# Designing an antibody Fv against a Shinella phage tail assembly protein

The target was a phage tail assembly protein from Shinella, possibly just one domain of it. Its site was a largely helical surface of leucines and alanines, bordered by polar and acidic residues.

Target sequence: MTTISLSKPISNGAKTVSSLTWRTIKLGDYPVILTACSSLAQGQLGAFSEDLLNLLAHFSGLPRSAVDEIDEVDGQPVLDSLADHLAAHMAKLKN

Starting Fv: VH: EVQLQQSGPELVKPGASVKISCKASGYKSSFHINHWVKQSHGKSLEWVGYTFALGDLAGYNQKFKSKATLTLDNSSRTAYMELRSLTSEDSAVYYCVRIVFTPDGGPGIYWGQGTTLTVSS VL: DIKMTQSPSSMYASLGERVTITCKASQGISHFLSWFQQKPGKSPKTLIYRASKLEDGVPSRFSGSGSGQDYSLTISSLEYEDMGIYYCLQDKVLPLTFGAGTKLELK

Backbone model:
Amino acid sequence: MTTISLSKPISNGAKTVSSLTWRTIKLGDYPVILTACSSLAQGQLGAFSEDLLNLLAHFSGLPRSAVDEIDEVDGQPVLDSLADHLAAHMAKLKN
Amino acid sequence: EVQLQQSGPELVKPGASVKISCKASGYKSSFHINHWVKQSHGKSLEWVGYTFALGDLAGYNQKFKSKATLTLDNSSRTAYMELRSLTSEDSAVYYCVRIVFTPDGGPGIYWGQGTTLTVSS
Amino acid sequence: DIKMTQSPSSMYASLGERVTITCKASQGISHFLSWFQQKPGKSPKTLIYRASKLEDGVPSRFSGSGSGQDYSLTISSLEYEDMGIYYCLQDKVLPLTFGAGTKLELK
């Protein structure tokens, strides 16, 4: 279970979003994760940064337009929370 | 504030190997890319390579591919660079650098304090 | 590889002067440009990231601008503590590449 609060809520249409909860990782989610890893492996850091935003949208269940509204103050904590979520599940797969 | 603590200076003989460490503090695991940079005599900076925890990725500047081995122990938040077959040309200050990508393009780039390597007969 | 051409290679300036340093990338880097300062015997310290964003704790007299291939660092009013070598860095595409540096000295 991983939920992260936003210091500055964002809008998703008419709804106000003040926290993000990450989806449980399933086998079908691996293509989006592997896309980000592939961009980095190819040395495409600009593409990698875009892939990180797409990961954020994918696992939060928000449209990209809502993710793009996340305030600077929340950017790093949000990405740290997502990274922890993914790392915990990647460790399970190695076992 | 993120801090990167590198291992201390090394004085070694030609032909030897050395392993330099870089431990991160002040944050949890994240989407940080762990880079290594060589600076010769306060001059030009050269990128050596990177490590990244997700997928256990590593990548190298072609110039350093036969010289360096980069590893990451994510549980201890410590990155390692091993330099082998040392010559006087490897004498330099080596920095670990963490570069962060966020939705707003920051918070930026964090430098370790540097590790001075001297290769002397 | 993206070549970063930094100018000038060195310069002298007086206290209170406005100083501008430029970097040109061999191709567009979409604001993936950082500026850092290195004082003699010290590790680098990041000033600006993403072309124009000021790192926490950096004095507001520092600013960055530019887009595409052309980027600038400006010090609005030079202070004694600003002496050192300034570098740009692109992080859009690996390998990371750096400007050759600009040594800033007081007149």

All structures were computed, and every binding outcome is a prediction from a modelled interface rather than a measurement. Numbering is sequential along each chain. Binder residues are marked VH or VL, and all others belong to the target. Each trial was built on and compared with the best design so far, the current lead.

## The VL contacts around Gly43 and Gly46

Trial 1 put histidine in place of VH Thr102, which lay against target Leu79, and leucine in place of VL Phe32, which covered Gly46 and Ser49. Taken together, the mutations appeared to strongly disfavor predicted binding. No reliable pose emerged, so the cause could not be traced.

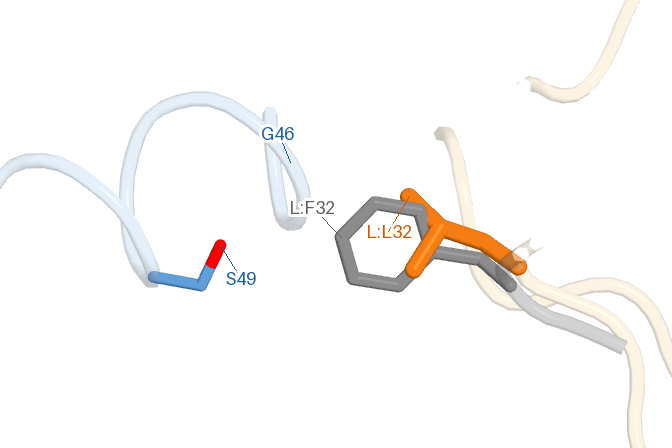
Leucine in place of VL Phe32, overlaid on the earlier pose near Gly46 and Ser49, with the old side chain gray, the new one orange and target residues blue. These views use one predicted model apiece and draw its polar contacts as dashes; only those that persist from model to model count as bonds in the text.

Trial 2 put arginine in place of the same VL Phe32 and tyrosine in place of VL Leu94, which touched Gly43 and Leu45 and shared a backbone hydrogen bond with Gly43. Predicted affinity fell sharply. Again the pose was uncertain. Both trials removed VL Phe32, suggesting that its flat ring suited the surface at Gly46, though neither isolated it.

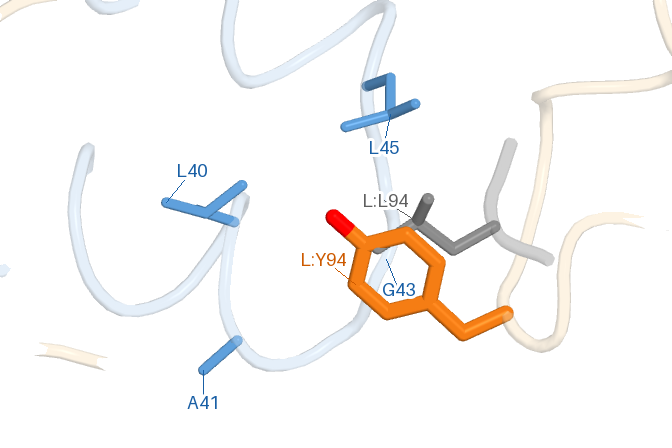
Tyrosine in place of VL Leu94, with target Leu40, Gly43 and Leu45.

## The hydrophobic face from Leu40 to Leu79

Trial 3 put leucine in place of VH Ile33, which contacted Leu40 and Phe48, and alanine in place of VH Gly55, which had no stable contact. The predicted outcome for engagement was an improvement, making this the current lead. VH Leu33 kept only Leu40, and VH Ala55 grazed Cys37. VH Leu54 and VH Leu57 left Cys37, while VH Leu54 gained Ala87 and VH Phe101 gained Leu52. The benefit may have come from this resettling of neighbors.

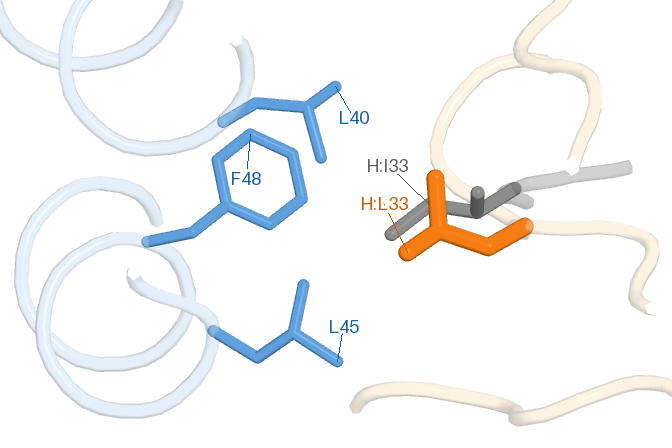
Leucine in place of VH Ile33, with target Leu40, Leu45 and Phe48.

Trial 4 put proline in place of VH Ser29, leucine in place of VH Pro103 and methionine in place of VH Pro107. The serine had brushed Asp80, VH Pro103 had rested on Leu53, Gly75 and Leu79, and VH Pro107 had no persistent contact. As a set, these appeared to favor binding in the model, and all were carried forward. VH Leu103 exchanged Leu53 for Leu56 and Ile70, VH Met107 reached Leu45, and VH Pro29 skimmed Ala83 and Asp84. Longer nonpolar side chains plausibly filled hydrophobic space that the prolines could not reach.

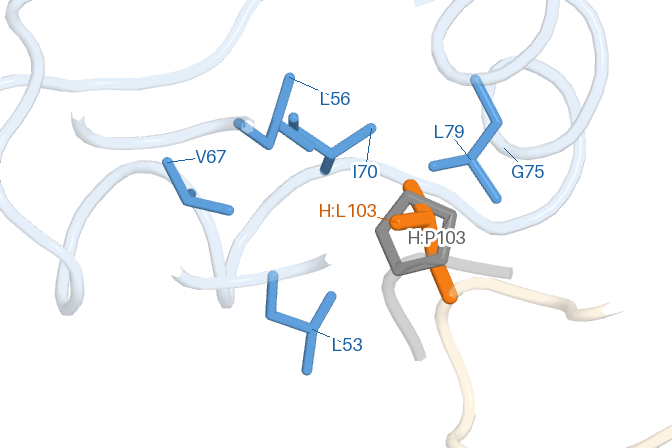
Leucine in place of VH Pro103, with target Leu53, Leu56, Ile70, Gly75 and Leu79.

Trial 5 put isoleucine in place of VH Tyr50, alanine in place of VH Phe101 and leucine in place of VL Lys92. The tyrosine had pressed on Leu40 and hydrogen-bonded to its backbone, the phenylalanine had covered Phe48, Ser49 and Leu52, and the lysine had made backbone hydrogen bonds with Leu45 and Gly46. Predicted affinity was reduced. VL Leu92 kept those bonds, but VH Ile50 only grazed Leu40 and VH Ala101 only grazed Ser49. Lost aromatic packing was the likely cost.

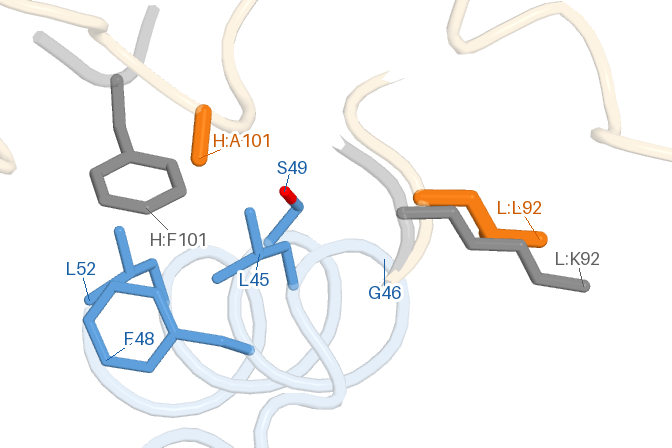
Alanine in place of VH Phe101 and leucine in place of VL Lys92, with target Leu45, Gly46, Phe48, Ser49 and Leu52.

Trial 6 put phenylalanine in place of VH Leu33, which sat on Leu40, and arginine in place of VL Val93, which lightly touched Gly43 and Gln44. The modelled result was a large loss of engagement. The arginine lay along Gln44 and the ring reached Leu40, Leu45 and Phe48, but VH Tyr50 lost its hold on Leu40. The ring may have crowded its neighbor out.

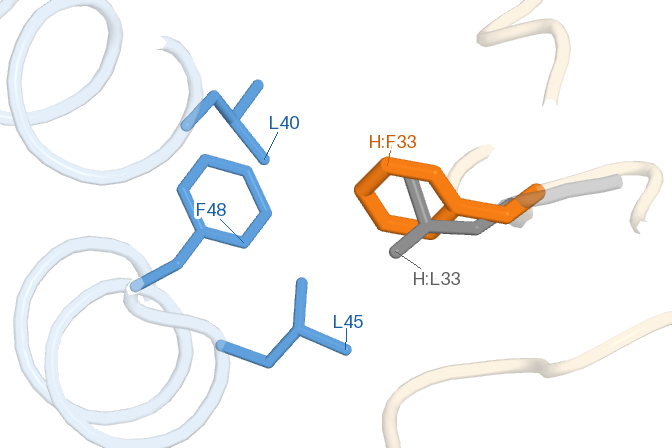
Phenylalanine in place of VH Leu33, with target Leu40, Leu45 and Phe48.

Trial 7 put arginine in place of VH Tyr50, on Leu40, and tyrosine in place of VH Phe101, on Phe48, Ser49 and Leu52. The pair appeared to strongly disfavor computed binding. VH Arg50 kept the hydrogen bond to Leu40 without packing there, VH Leu57 also left Leu40, and VH Tyr101 lost Ser49. A charge and a hydroxyl were probably poor fits for this greasy surface.

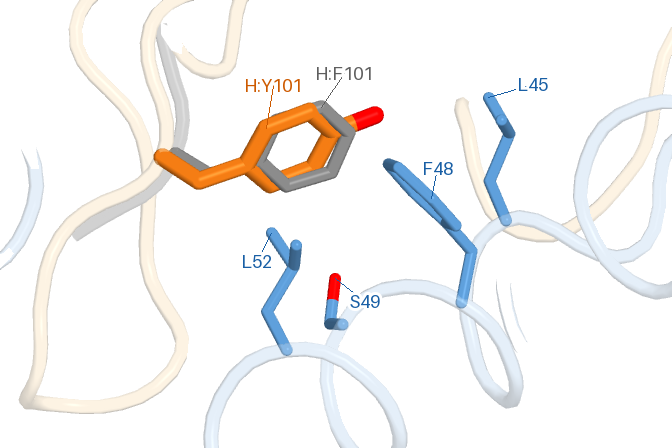
Tyrosine in place of VH Phe101, with target Leu45, Phe48, Ser49 and Leu52.

## The backbone at Gly46 and the Asp80–Asp84 edge

Trial 8 put threonine in place of VH Lys28, by then only just touching Asp84, and aspartate in place of VL Lys92, backbone-bonded to Leu45 and Gly46. Predicted affinity was essentially unchanged, and the current lead stood. VH Thr28 made no stable contact, while VL Asp92 kept the backbone bonds despite its reversed charge. VH Tyr27 gained Gln76 and Asp80 as VH Phe31 lost Leu82 and Leu86, shifts that may have cancelled.

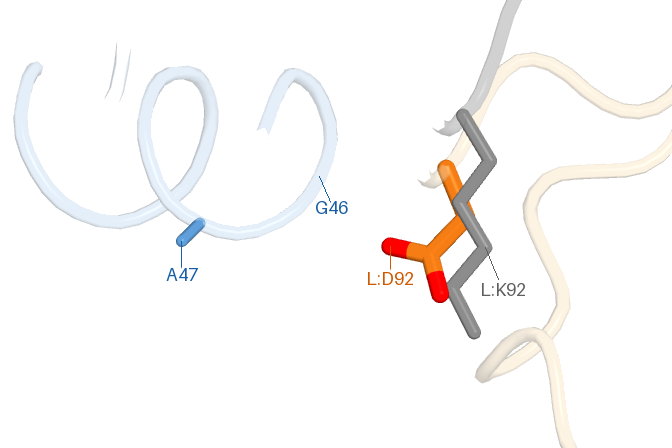
Aspartate in place of VL Lys92, with target Gly46 and Ala47.

Trial 9 again put aspartate in place of VL Lys92, now with tyrosine in place of VH Ile109, which had no steady contact. Modelled engagement improved, and both mutations entered the current lead. VL Asp92 held the same backbone bonds, and VH Tyr109 stayed off the target. Elsewhere, VH His32 hydrogen-bonded to Gln76, VH Leu103 made a backbone hydrogen bond to Glu72, and VH Phe101 gained Leu45 as VL Leu94 lost it. An indirect effect on CDR-H3 was possible, but the mutated residues' own contacts did not explain the gain.

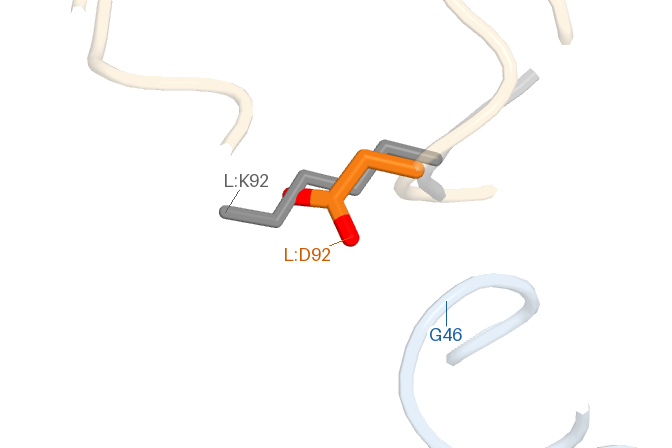
Aspartate in place of VL Lys92, with target Gly46.

Trial 10 put lysine in place of VH Ser30, which brushed Asp80 and Ala83, and serine in place of VH Asp104, which lay against the like-charged Glu72 and made a backbone hydrogen bond to it. It also put asparagine in place of VL Ser30, which had no stable contact. Together these appeared to disfavor predicted binding. VH Lys30 formed a salt bridge with Asp84 and a backbone hydrogen bond to Asp80, but VH Ser104 scarcely reached Glu72, and VL Asn30 stayed clear. The bond from VH His32 to Gln76 vanished, as did packing on Leu40 by VH Tyr50 and on Leu82 by VH Phe31. These losses perhaps outweighed the better charge matching.

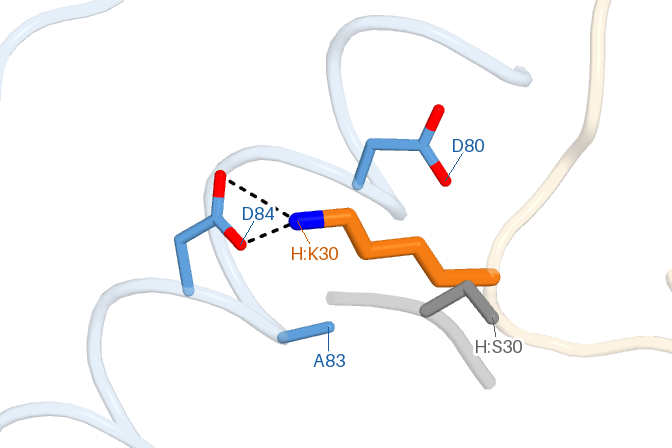
Lysine in place of VH Ser30, with target Asp80, Ala83 and Asp84.

Trial 11 again put lysine in place of VH Ser30, beside Asp80 and Ala83, with glycine in place of VL His31, which had no lasting contact. Computed affinity was reduced. The glycine stayed off the target and the salt bridge returned, but VH His32 again lost its bond to Gln76, and VH Leu54 left Ala83 and Ala87. Reaching Asp84 may have pulled CDR-H1 out of position.

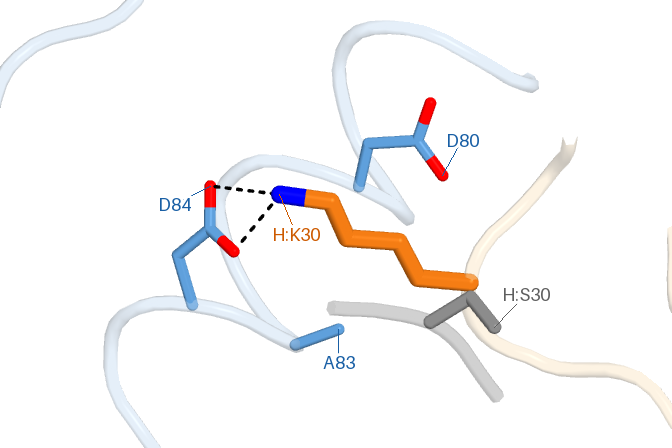
Lysine in place of VH Ser30, with target Asp80, Ala83 and Asp84.

Trial 12 put isoleucine in place of VH Phe31, which spanned Leu52, Leu79, Leu82 and Ala83, and leucine in place of VL Asp92, backbone-bonded to Leu45 and Gly46. The predicted outcome for engagement was a loss. The backbone bonds survived, whereas VH Ile31 reached only Leu52 and Ala83. The smaller side chain probably left this hydrophobic pocket underfilled.

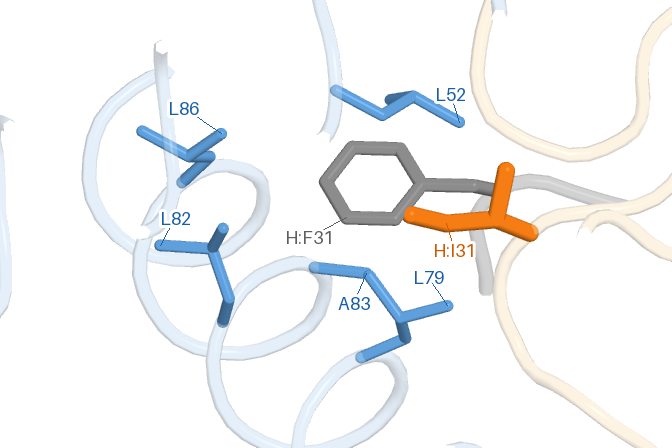
Isoleucine in place of VH Phe31, with target Leu52, Leu79, Leu82, Ala83 and Leu86.

Trial 13 put lysine in place of VH Ser30, near Asp80 and Ala83, methionine in place of VH Asn34, which had no stable contact, and aspartate in place of VH Val100, which rested on Gln76. The combination appeared to disfavor binding in the model. The methionine stayed clear, and the aspartate hardly touched Gln76. Once more the Asp84 salt bridge coincided with VH His32 losing its bond to Gln76. This recurring trade implicated the lysine, although it was never tested alone.

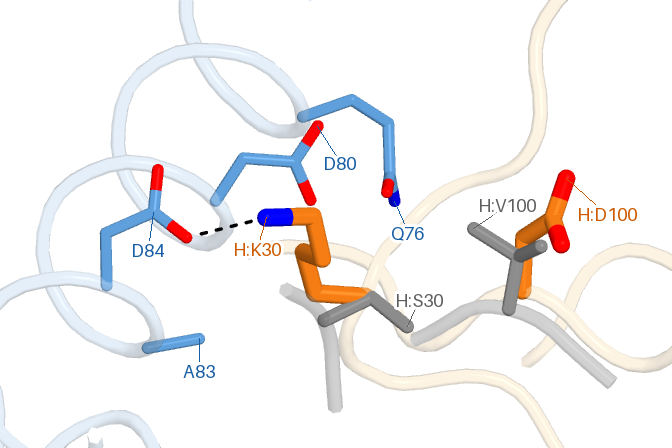
Lysine in place of VH Ser30 and aspartate in place of VH Val100, with target Gln76, Asp80, Ala83 and Asp84.

## Pockets and rims facing the VH loops

Trial 14 put isoleucine in place of VH Phe31, in the pocket between Leu52 and Ala83, and glycine in place of VH Leu54, which covered Ala83 and Ala87. Expected affinity dropped. VH Ile31 met only Phe48 and Ala83, the glycine had no stable contact, and VH Leu33 and VH Tyr50 both left Leu40. Removing nonpolar bulk seemed to loosen the wider interface.

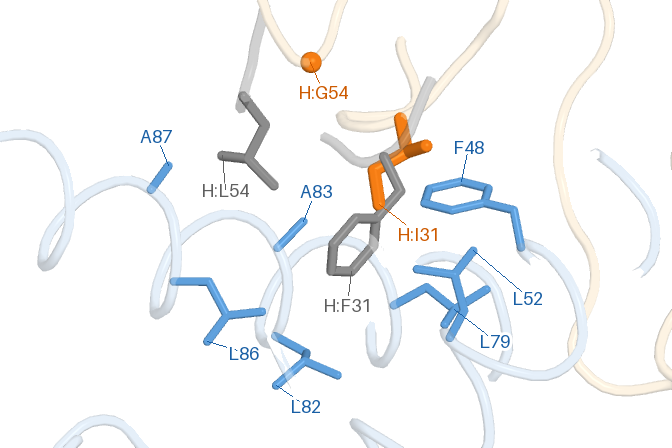
Isoleucine in place of VH Phe31 and glycine in place of VH Leu54, with target Leu52, Leu79, Leu82, Ala83 and Ala87.

Trial 15 put phenylalanine in place of VH Leu33, on Leu40, and serine in place of VH Gly105, whose backbone hydrogen-bonded to Ser49. Modelled engagement declined. The serine bonded to Glu50 instead. The ring again reached Leu45 and Phe48, while VH Tyr50 lost Leu40 and VH Phe52 lost Phe48, consistent with crowding as in trial 6.

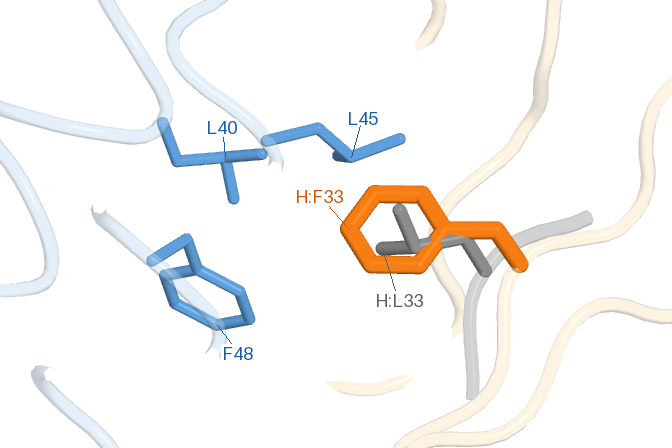
Phenylalanine in place of VH Leu33, with target Leu40, Leu45 and Phe48.

Trial 16 put aspartate in place of VH Tyr27, which had no steady contact, tyrosine in place of the pocket-filling VH Phe31, and phenylalanine in place of VH Leu103, which touched Ile70, Gly75 and Leu79 and was backbone-bonded to Glu72. As a group, these appeared to strongly disfavor predicted binding. VH Asp27 stayed clear, and VH Tyr31 left Leu52 and Leu82 for Asp80, perhaps because its hydroxyl resisted burial. VH Phe103 added Leu53, Leu56 and Val78, but backbone hydrogen bonds from CDR-H3 to Glu72 and Gln76 disappeared, suggesting a displaced loop.

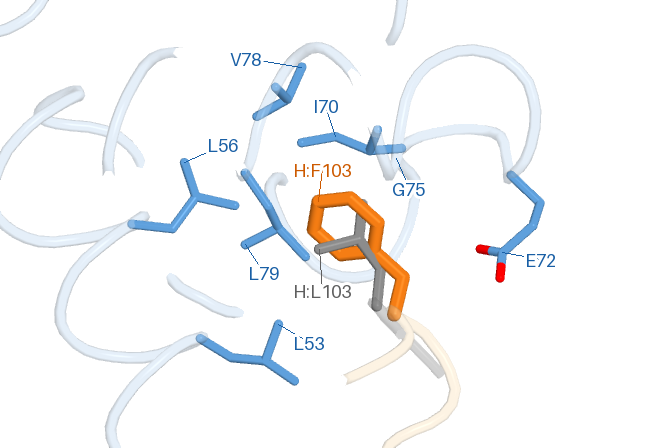
Phenylalanine in place of VH Leu103, with target Leu53, Leu56, Ile70, Glu72, Val78 and Leu79.

Trial 17 put arginine in place of VH Pro29, which lay on Asp84, and glutamine in place of VL Asp92, backbone-bonded to Leu45 and Gly46. Predicted affinity was about the same, so neither was kept. The glutamine preserved those bonds, and the arginine touched Ala87 and formed a salt bridge with Asp84. An ion pair at this edge probably gained little over contact with water.

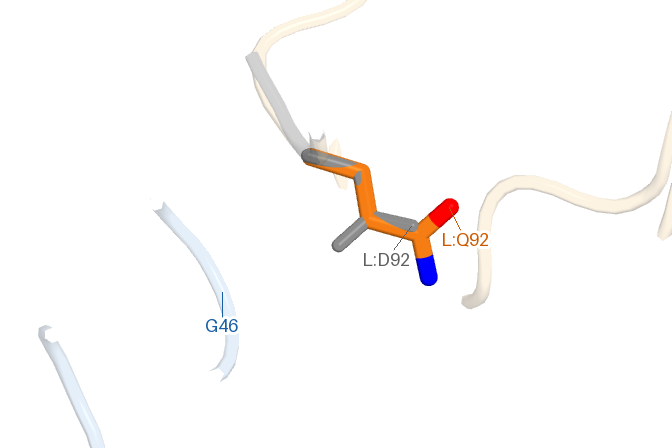
Glutamine in place of VL Asp92, with target Gly46.

## What the target wants

The best design came from trial 9, with a confidently modelled interface and predicted binding far better than at the start. It carried VH Pro29, Leu33, Ala55, Leu103, Met107 and Tyr109, plus VL Asp92.

Final Fv: VH: EVQLQQSGPELVKPGASVKISCKASGYKPSFHLNHWVKQSHGKSLEWVGYTFALADLAGYNQKFKSKATLTLDNSSRTAYMELRSLTSEDSAVYYCVRIVFTLDGGMGYYWGQGTTLTVSS VL: DIKMTQSPSSMYASLGERVTITCKASQGISHFLSWFQQKPGKSPKTLIYRASKLEDGVPSRFSGSGSGQDYSLTISSLEYEDMGIYYCLQDDVLPLTFGAGTKLELK

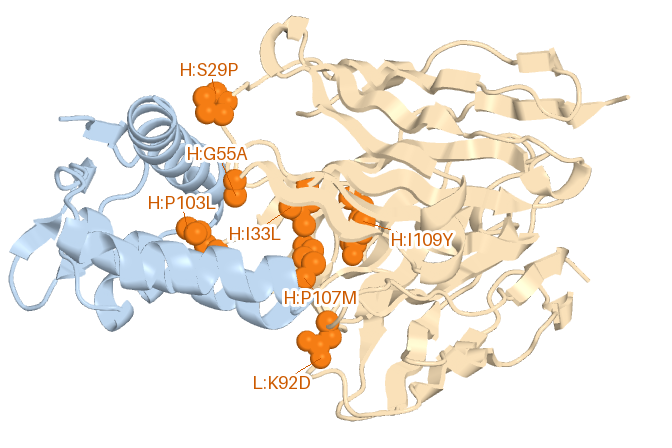
The final complex, with the target pale blue, the binder pale orange and side chains that differ from the start as orange spheres.

Because mutations always came in groups, preferences at single positions remain inferences. The predictions favor phenylalanine at VH 31, among Leu52, Leu79, Leu82 and Ala83, and at VH 101, over Leu45, Phe48 and Leu52. Around Leu40, they favor VH Tyr50 and VH Phe52 with a medium aliphatic side chain at VH 33. Leucines at VH 54 and VH 103 and methionine at VH 107 extend the nonpolar cover, and VL Phe32 is worth keeping over Gly46.

The favored polar contacts are VH His32 to Gln76, the CDR-H3 backbone to Ser49, Glu72 and Gln76, and the VL backbone to Gly43, Leu45 and Gly46. VL 92 kept its backbone bonds with every side chain tried.

The predictions argue against shrinking the central aromatics, adding hydroxyls or charge on the hydrophobic face, and placing a ring at VH 33 or, less certainly, VH 103. No design with a new salt bridge to Asp84 improved predicted binding, so the hydrophobic fit should take priority.